The surface this nanobody covers is mostly helical, with a short loop alongside, and mixes hydrophobic, polar and charged side chains. It belongs to a putative RNA polymerase sigma factor from the Terrabacteria group, possibly a single domain of it. Every structure and binding effect described here is predicted by computation, not measured.

Target: MDIEHLVSKAKLGDKNSLEMILKEFTPTIIKLSSCVYLSSYNMEDLIQEGYLYLFNIIKKYNPKKSKFKTYANISLKNNYNYLIRQNVKYHGELSYNKEINLDKDEMNYFLKDNFNIEDIFIKKALYKSLKSLDKKEFNILIHYYFKDGSLKDFSIKNNMSYYNCIKLKNTALYNLKEKFERVV

Starting nanobody: QVQLVESGGGLVQAGGSLRLSCAASGFTLSGNSAAWYRQAPGKEREWVAAILGYGDPIRYADSVKGRFTISRDNAKNTVYLQMNSLKPEDTAVYYCNVLDIRSGALPQFYWGQGTQVTVSA

Folding the sequences together gives this model.
């Protein structure tokens, strides 16, 4: 079915056409949701946001300007980025996508190597568990595993012995595992 | 087996108020997203208000901000839409929606049967 036809019918109230559009863009919404890391949103919330955006996108779509698929993909991405900026600016959230660059091997402790929807939920649960750690525990894990920082650099920056950084990192990993197992 | 039953619709004068209820069964509303949509005859179904699962973030469509309030009662497994300062353009069938996202499965939308709201001039 031509997506341009579906949008035209949905604007006239056709429920089946609307459902087909929602189904068509579900993978895109899930993908974009998986890229957003905000402690106040779980994966379900982010997917729901995406559908709210899609309803507005259908309402505003002008076929004289572009094809719907192009317009919707760009608009969905822009809406998720706006959500991130608003939560960083007004709620003190750190953008995981900007501040955290996880090594996939380091993430495999909790996650599979291959992408799937279960992996997205696991990554979201991991982020929540990280944010629930004590501040020092969170900081050393982010420094060492996510920003590829050395424990020596962390010890200097935080006025700690190297041995105490090893102990802190190991304690943080243990506590992360415990919190993660309670969430999933 | 998920069932959503909307109630509270009716005929009201412009400027009046109504409170819609959506009782859920076979699905737990606590911790999950729920939303209200509306649809007038021959028009697209449009989103009105949403209450998200974690931390209860709330979203409103621009056309209803300041007039409508979404809330939920987890003990009654019910979502509410308080509609104040109603206008004739709010006339529509109002649908409750929940989004069921299970691990390893695609999202599933559940809709109620709808409740009619008619606002006379």
């Amino acid at each position: 079915m031509d997506i341009e036809h579906l949008v035209s019918k949905a604007k006239l109230g056709d429920k089946n056409s609307l459902e087909m559009i929602l189904k068509e863009f579900t993978p895109t919404i899930i993908k974009l949701s998986s890229c957003v890391y905000l402690s106040s949103y779980n994966m379900e919330d982010l997917i729901q946001e995406g559908y709210l955006y899609l309803f507005n996108i259908i309402k505003k779509y002008n076929p004289k300007k572009s094809k719907f698929k192009t317009y919707a993909n760009i608009s969905l991405k822009n809406n998720y980025n706006y959500l991130i900026r608003q939560n960083v600016k007004y709620h003190g959230e750190l953008s995981y996508n900007k501040e955290i660059n996880l090594d996939k091997d380091e993430m495999n402790y909790f996650l599979k190597d291959n992408f799937n929807i279960e992996d997205i939920f696991i990554k979201k649960a991991l982020y929540k568990s990280l944010k629930s750690l004590d501040k020092k525990e969170f900081n050393i894990l982010i420094h060492y595993y996510f920003k590829d920082g050395s424990l020596k650099d962390f010890s200097i920056k935080n006025n700690m012995s190297y041995y105490n950084c090893i102990k802190l990192k190991n304690t943080a990993l243990y506590n992360l595992k415990e919190k993660f197992e309670r969430v999933v | 087996q998920v069932q959503l039953v909307e109630s509270g619709g009716g005929l009201v004068q412009a400027g009046g108020s109504l409170r819609l209820s959506c009782a859920a069964s076979g699905f737990t509303l606590s911790g999950n997203s729920a939303a209200w949509y509306r649809q007038a005859p021959g028009k697209e179904r449009e989103w009105v208000a949403a209450i998200l699962g974690y931390g209860d973030p709330i979203r409103y469509a621009d056309s209803v901000k300041g007039r409508f309030t979404i809330s939920r009662d987890n003990a009654k497994n019910t979502v509410y839409l308080q509609m104040n300062s109603l206008k004739p353009e709010d006339t529509a069938v109002y649908y409750c929606n929940v989004l069921d996202i299970r691990s390893g499965a695609l999202p599933q939308f559940y809709w109620g049967q709808g409740t009619q709201v008619t606002v006379s001039a």

Residues are numbered sequentially along each chain, not by an antibody scheme. All mutations are in the binder, and each candidate is built on and compared with the baseline, the best design so far.

Q: What does Y54R do in CDR2?

A: The candidate is expected to be a weaker binder. Y54 packs against target N42 and hydrogen-bonds through its backbone to target D45. Arginine keeps neither contact and brings its positive charge near target K128, so lost packing and repulsion may both contribute.

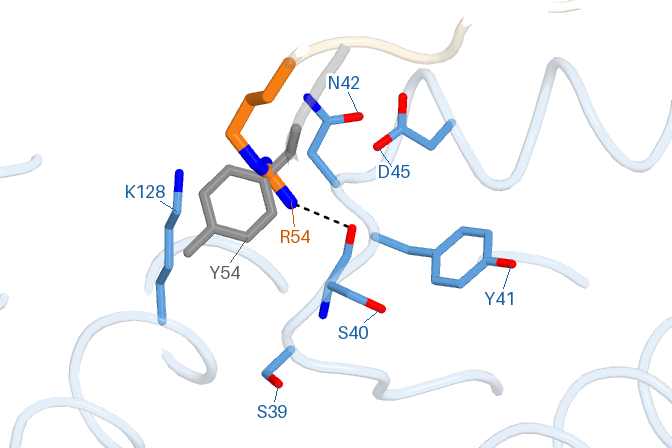
Y54R near target N42, D45 and K128, with the old side chain gray, the new one orange and target residues blue. Throughout, dashed lines are the polar contacts of just the one model drawn; a bond that most other predictions lack is treated as absent in the text.

Q: What about Y54G?

A: This is predicted to be severely damaging, and no reliable pose emerges. Glycine has no ring to lay against target N42, and it may loosen the backbone that reaches target D45. Since it adds no charge, the tyrosine itself appears to matter.

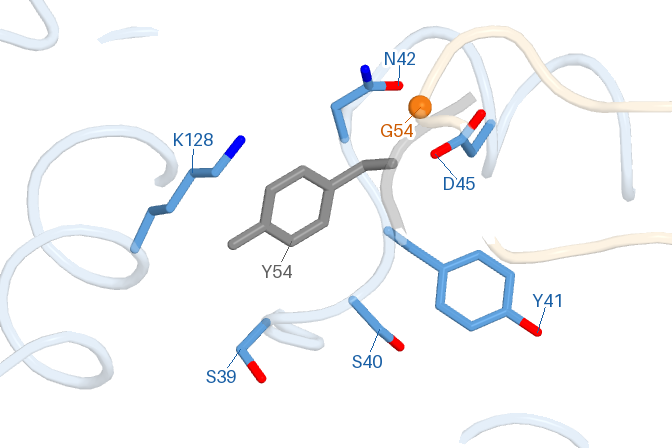
Y54G beside target S39 to N42, D45 and K128.

Q: How does S33R+N97L+L99P fare?

A: The modelled interface deteriorates sharply, leaving the binder's placement uncertain. In the baseline, S33 in CDR1 hydrogen-bonds to target D45 and packs on Q48. In CDR3, N97 only grazes target Q48, while L99 rests on target I47, Q48 and Y51. Arginine could crowd the site and proline could distort the loop, but their effects cannot be separated.

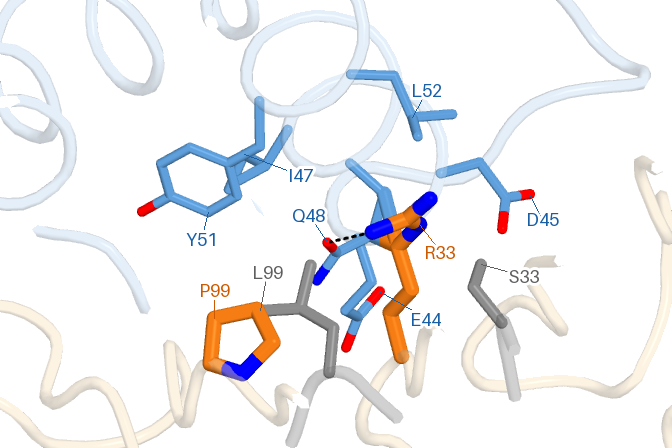
S33R and L99P with target D45, I47, Q48 and Y51.

Q: And R59Q+L106S+F109G?

A: A much weaker binder is expected, again without a trustworthy pose. R59 in CDR2 forms a salt bridge with target E49. In CDR3, F109 packs on target L22 and Y51, and L106 just brushes target I30. Giving up a charge pair and hydrophobic bulk together plausibly explains the loss.

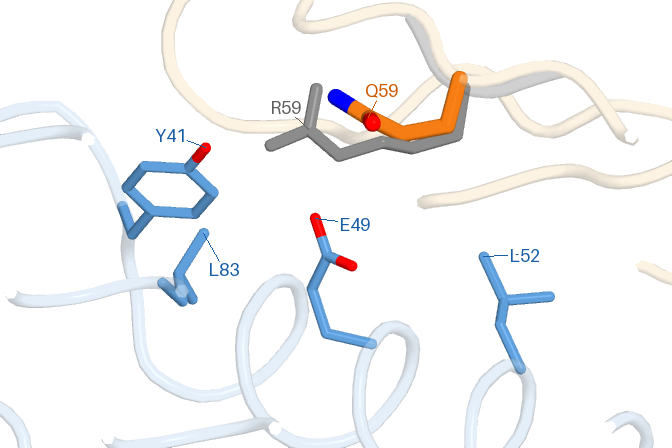
R59Q laid onto the earlier design's pose, near target Y41, E49, L52 and L83.

Q: What follows from S33A+G55S+A105Y?

A: The modelled interface improves, and this becomes the baseline. A33 gives up serine's hydrogen bond to target D45 but stays against Q48. In CDR2, S55 bonds to target D45 through both side chain and backbone, where glycine had no steady contact. In CDR3, A105 barely reached target I117, and Y105 has no steady partner.

The pose also shifts. The backbones of binder G31 and G53 now bond to target Q48, and framework Y37 bonds to target N56, while framework contacts with target K11 and G13 disappear. No single mutation can take the credit.

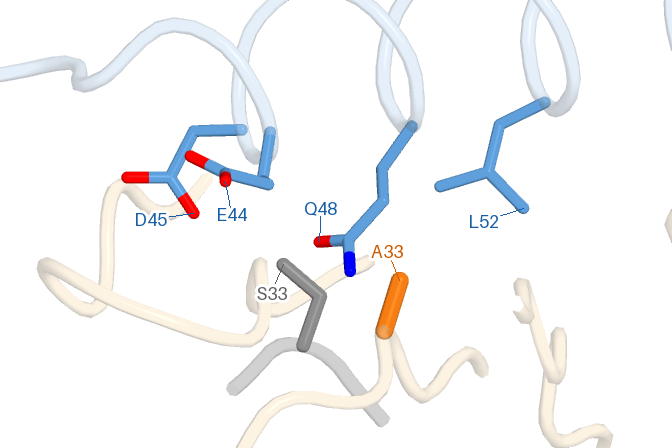
S33A with target E44, D45, Q48 and L52.

Q: What does Q108Y bring to CDR3?

A: It is predicted to be advantageous and is carried forward. Both glutamine and tyrosine make only glancing contact with target E19, so the local contacts do not explain the gain. Binder Y105 now packs on target I47, which hints at an indirect effect on how the loop sits.

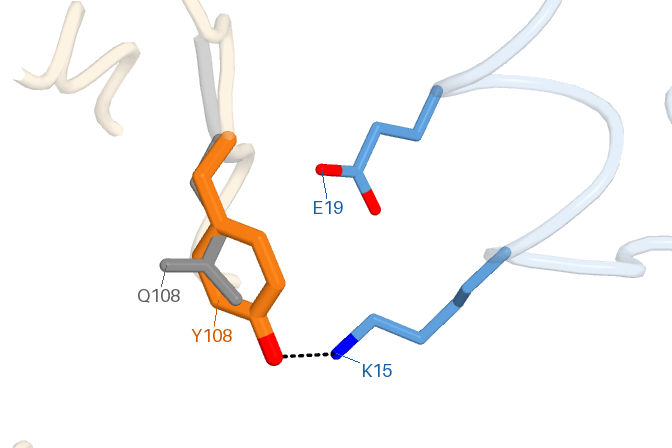
Q108Y near target K15 and E19.

Q: Does I101L, also in CDR3, make a difference?

A: It is predicted to be tolerated, with no clear gain, so the baseline keeps isoleucine. Both isomers pack on target I47, Q48 and Y51. Although some contacts elsewhere drop away, this spot seems to accept either branching of an aliphatic side chain.

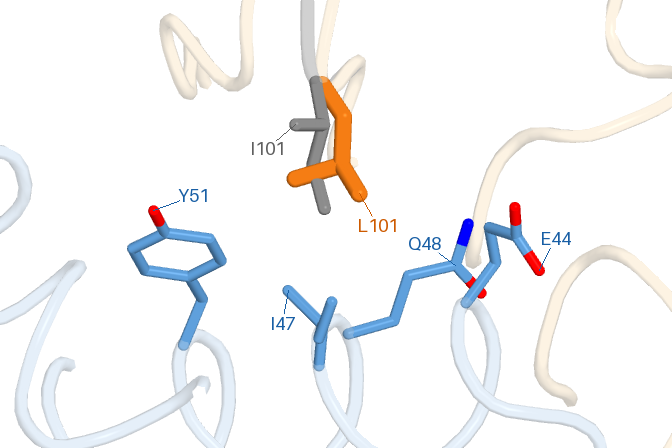
I101L with target E44, I47, Q48 and Y51.

Q: What happens with S55L+R59Y+P107Y?

A: The combination is predicted to be highly damaging and yields no dependable pose. In the baseline, S55 hydrogen-bonds to target N42 and D45, and P107 in CDR3 sits on target L22 and Y51. R59 pairs with target E49, bonds to N79 and packs on Y82 and L83. Any of the replacements could be responsible.

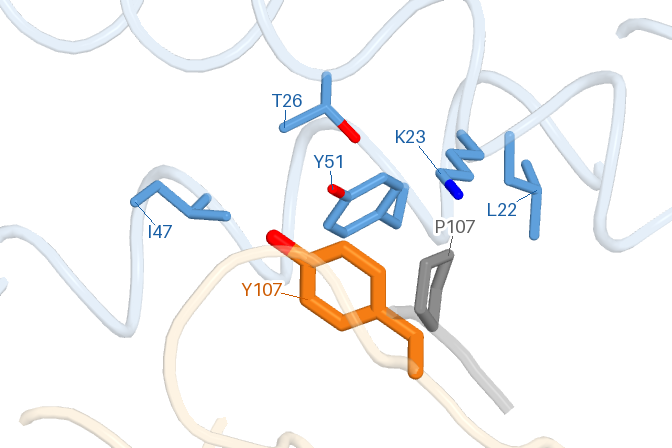
P107Y laid onto the earlier design's pose, near target L22, K23, T26, I47 and Y51.

Q: How does CDR2 respond to G53R?

A: The modelled interface deteriorates greatly. Glycine's backbone bonds to target D45 and Q48. Arginine keeps the Q48 bond and gains a salt bridge to target E44, but the backbone bonds to D45 from binder positions 53 and 55 are lost. A large side chain probably pushes the loop out of place, at a cost the new charge pair cannot repay.

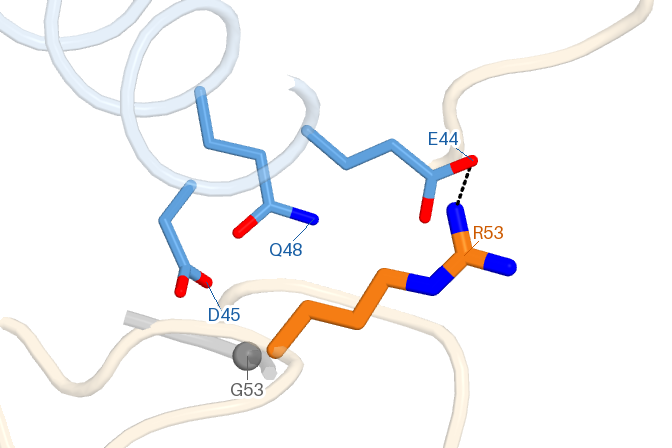
G53R with target E44, D45 and Q48.

Q: What does S55L do alone?

A: This candidate is expected to be a stronger binder and takes over as the baseline. Leucine gives up serine's side-chain hydrogen bonds, keeps the backbone bond to target D45, and packs along the target loop at S40, Y41 and N42. Covering that loop seems worth more here than exposed hydrogen bonds, which compete with water.

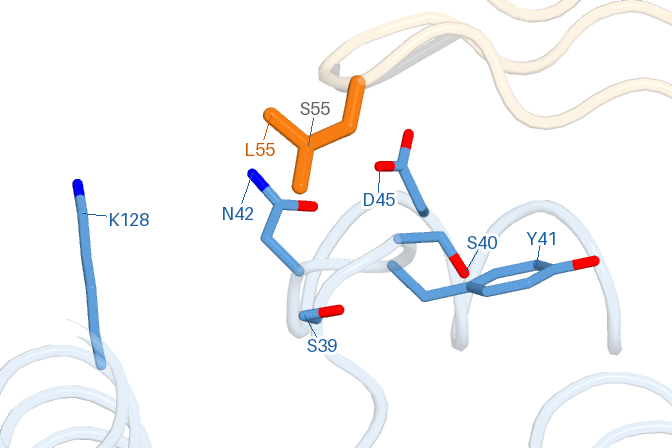
S55L beside target S39 to N42, D45 and K128.

Q: And R59Y alone?

A: The change is predicted to be very damaging. Arginine's salt bridge to target E49, its bond to N79 and its packing on Y82 and L83 all vanish, and tyrosine finds no steady contact. The site appears to need a long, flexible, positive side chain. This mutation may also account for much of the loss with S55L+R59Y+P107Y.

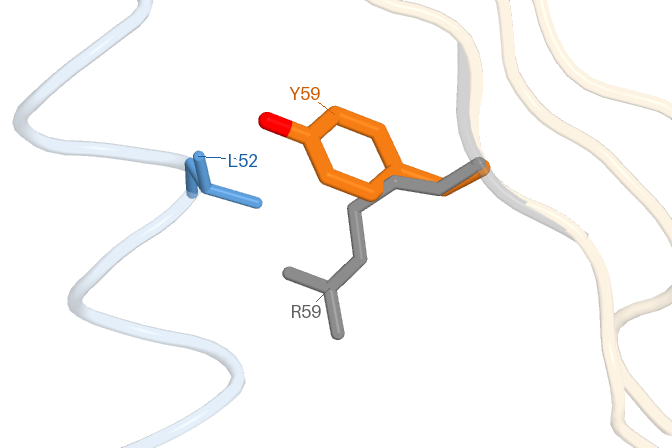
R59Y near target L52, with the old binder laid onto the new pose.

Q: Where does L55S+D56G+F109L lead?

A: The modelled interface is about as good as before, and the baseline stands. S55 trades leucine's packing for hydrogen bonds to target S40 and D45. In CDR2, G56 bonds through its backbone to the same residues, where aspartate had no steady contact. L109 keeps target L22 and reaches L18, but loses phenylalanine's contacts with target L52 and F55. Gains and losses may be cancelling.

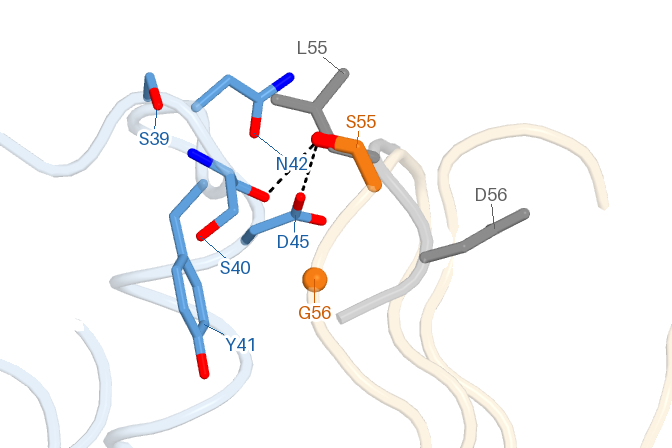
L55S and D56G with target S39 to N42 and D45.

Q: What of A33S+L55S+Y108K?

A: It is expected to be a far weaker binder, with no convincing pose. In the baseline, A33 packs on target Q48, L55 on the target's S40 to N42 loop, and Y108 by now on target E19. All become more polar, and although lysine could in principle pair with E19, the combined loss of packing may dominate.

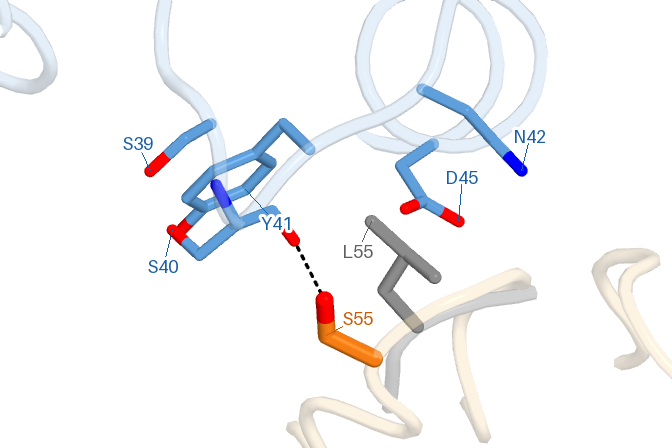
L55S with target S39 to N42 and D45.

Q: How about Y54S+L99F+Y108K?

A: The modelled interface deteriorates badly. S54 hydrogen-bonds to target N42 and retains the backbone bond to D45, but loses the ring's packing on N42, E44 and Q48. F99 leaves target Q48, keeps Y51 and L52, and adds L22 and F55. K108 hardly meets target E19, and binder Y105 comes off target T26 and I30. Blame cannot be assigned, though the result fits the earlier costs of replacing Y54.

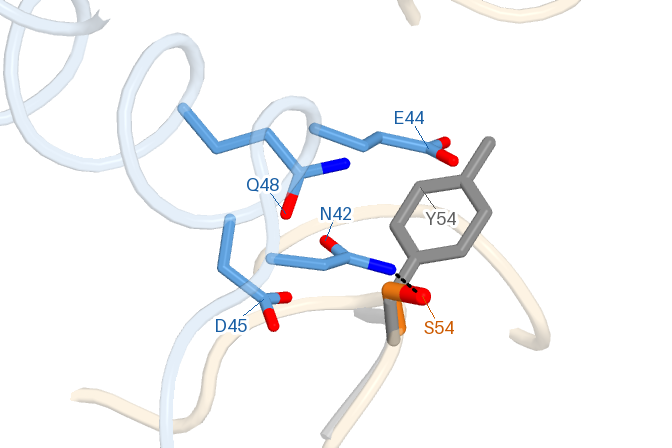
Y54S with target N42, E44, D45 and Q48.

Q: What does Y108D do?

A: A weaker binder is expected. Tyrosine's packing on target E19 gives way to a negative charge near that glutamate, and binder Y105 again loses target T26 and I30. Repulsion probably contributes, but since tyrosine also beats neutral glutamine, the ring may help position CDR3.

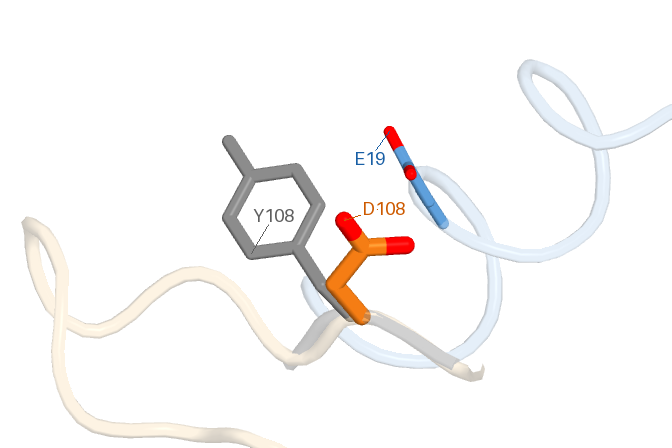
Y108D next to target E19.

The best design overall is the baseline reached with S55L. It differs from the start by S33A+G55L+A105Y+Q108Y and is predicted to be a much stronger binder, with a confidently modelled interface.

Final nanobody: QVQLVESGGGLVQAGGSLRLSCAASGFTLSGNAAAWYRQAPGKEREWVAAILGYLDPIRYADSVKGRFTISRDNAKNTVYLQMNSLKPEDTAVYYCNVLDIRSGYLPYFYWGQGTQVTVSA

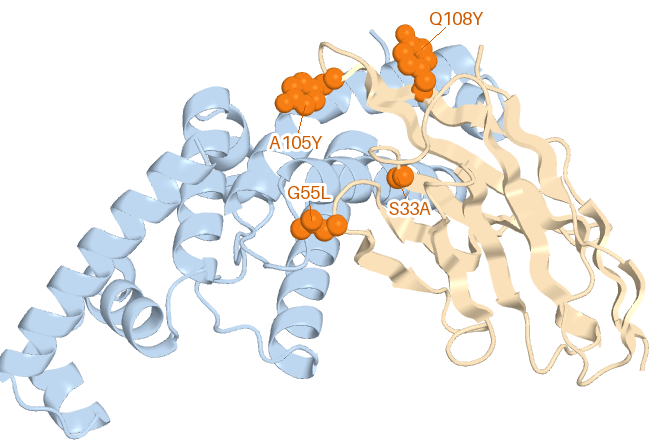
The whole final complex, with the target pale blue, the binder pale orange and the side chains that differ from the start as orange spheres.

So what does this target want from a binder? Around target D45 and Q48, the predictions favor a close-fitting CDR2 that makes backbone hydrogen bonds, with glycine at 53 and tyrosine at 54. Leucine at binder position 55 covers the target's S40 to N42 loop, though serine holds up in combination with G56 and L109. Arginine at binder position 59 is favored for reaching target E49 and N79.

On the CDR3 side, they favor hydrophobic packing, with L99 and either isoleucine or leucine at 101 against target Q48 and Y51, P107 and F109 against target L22, and tyrosine at 108 beside target E19. Binder A33 and Y105 also pack in the final model, but neither is tested alone.

The predictions argue against a bulky side chain at binder position 53, removing the ring at 54 or the arginine at 59, and an acid at 108. The target's acidic surface is no general invitation to add positive charge, since every candidate that introduces arginine or lysine is predicted to bind more weakly.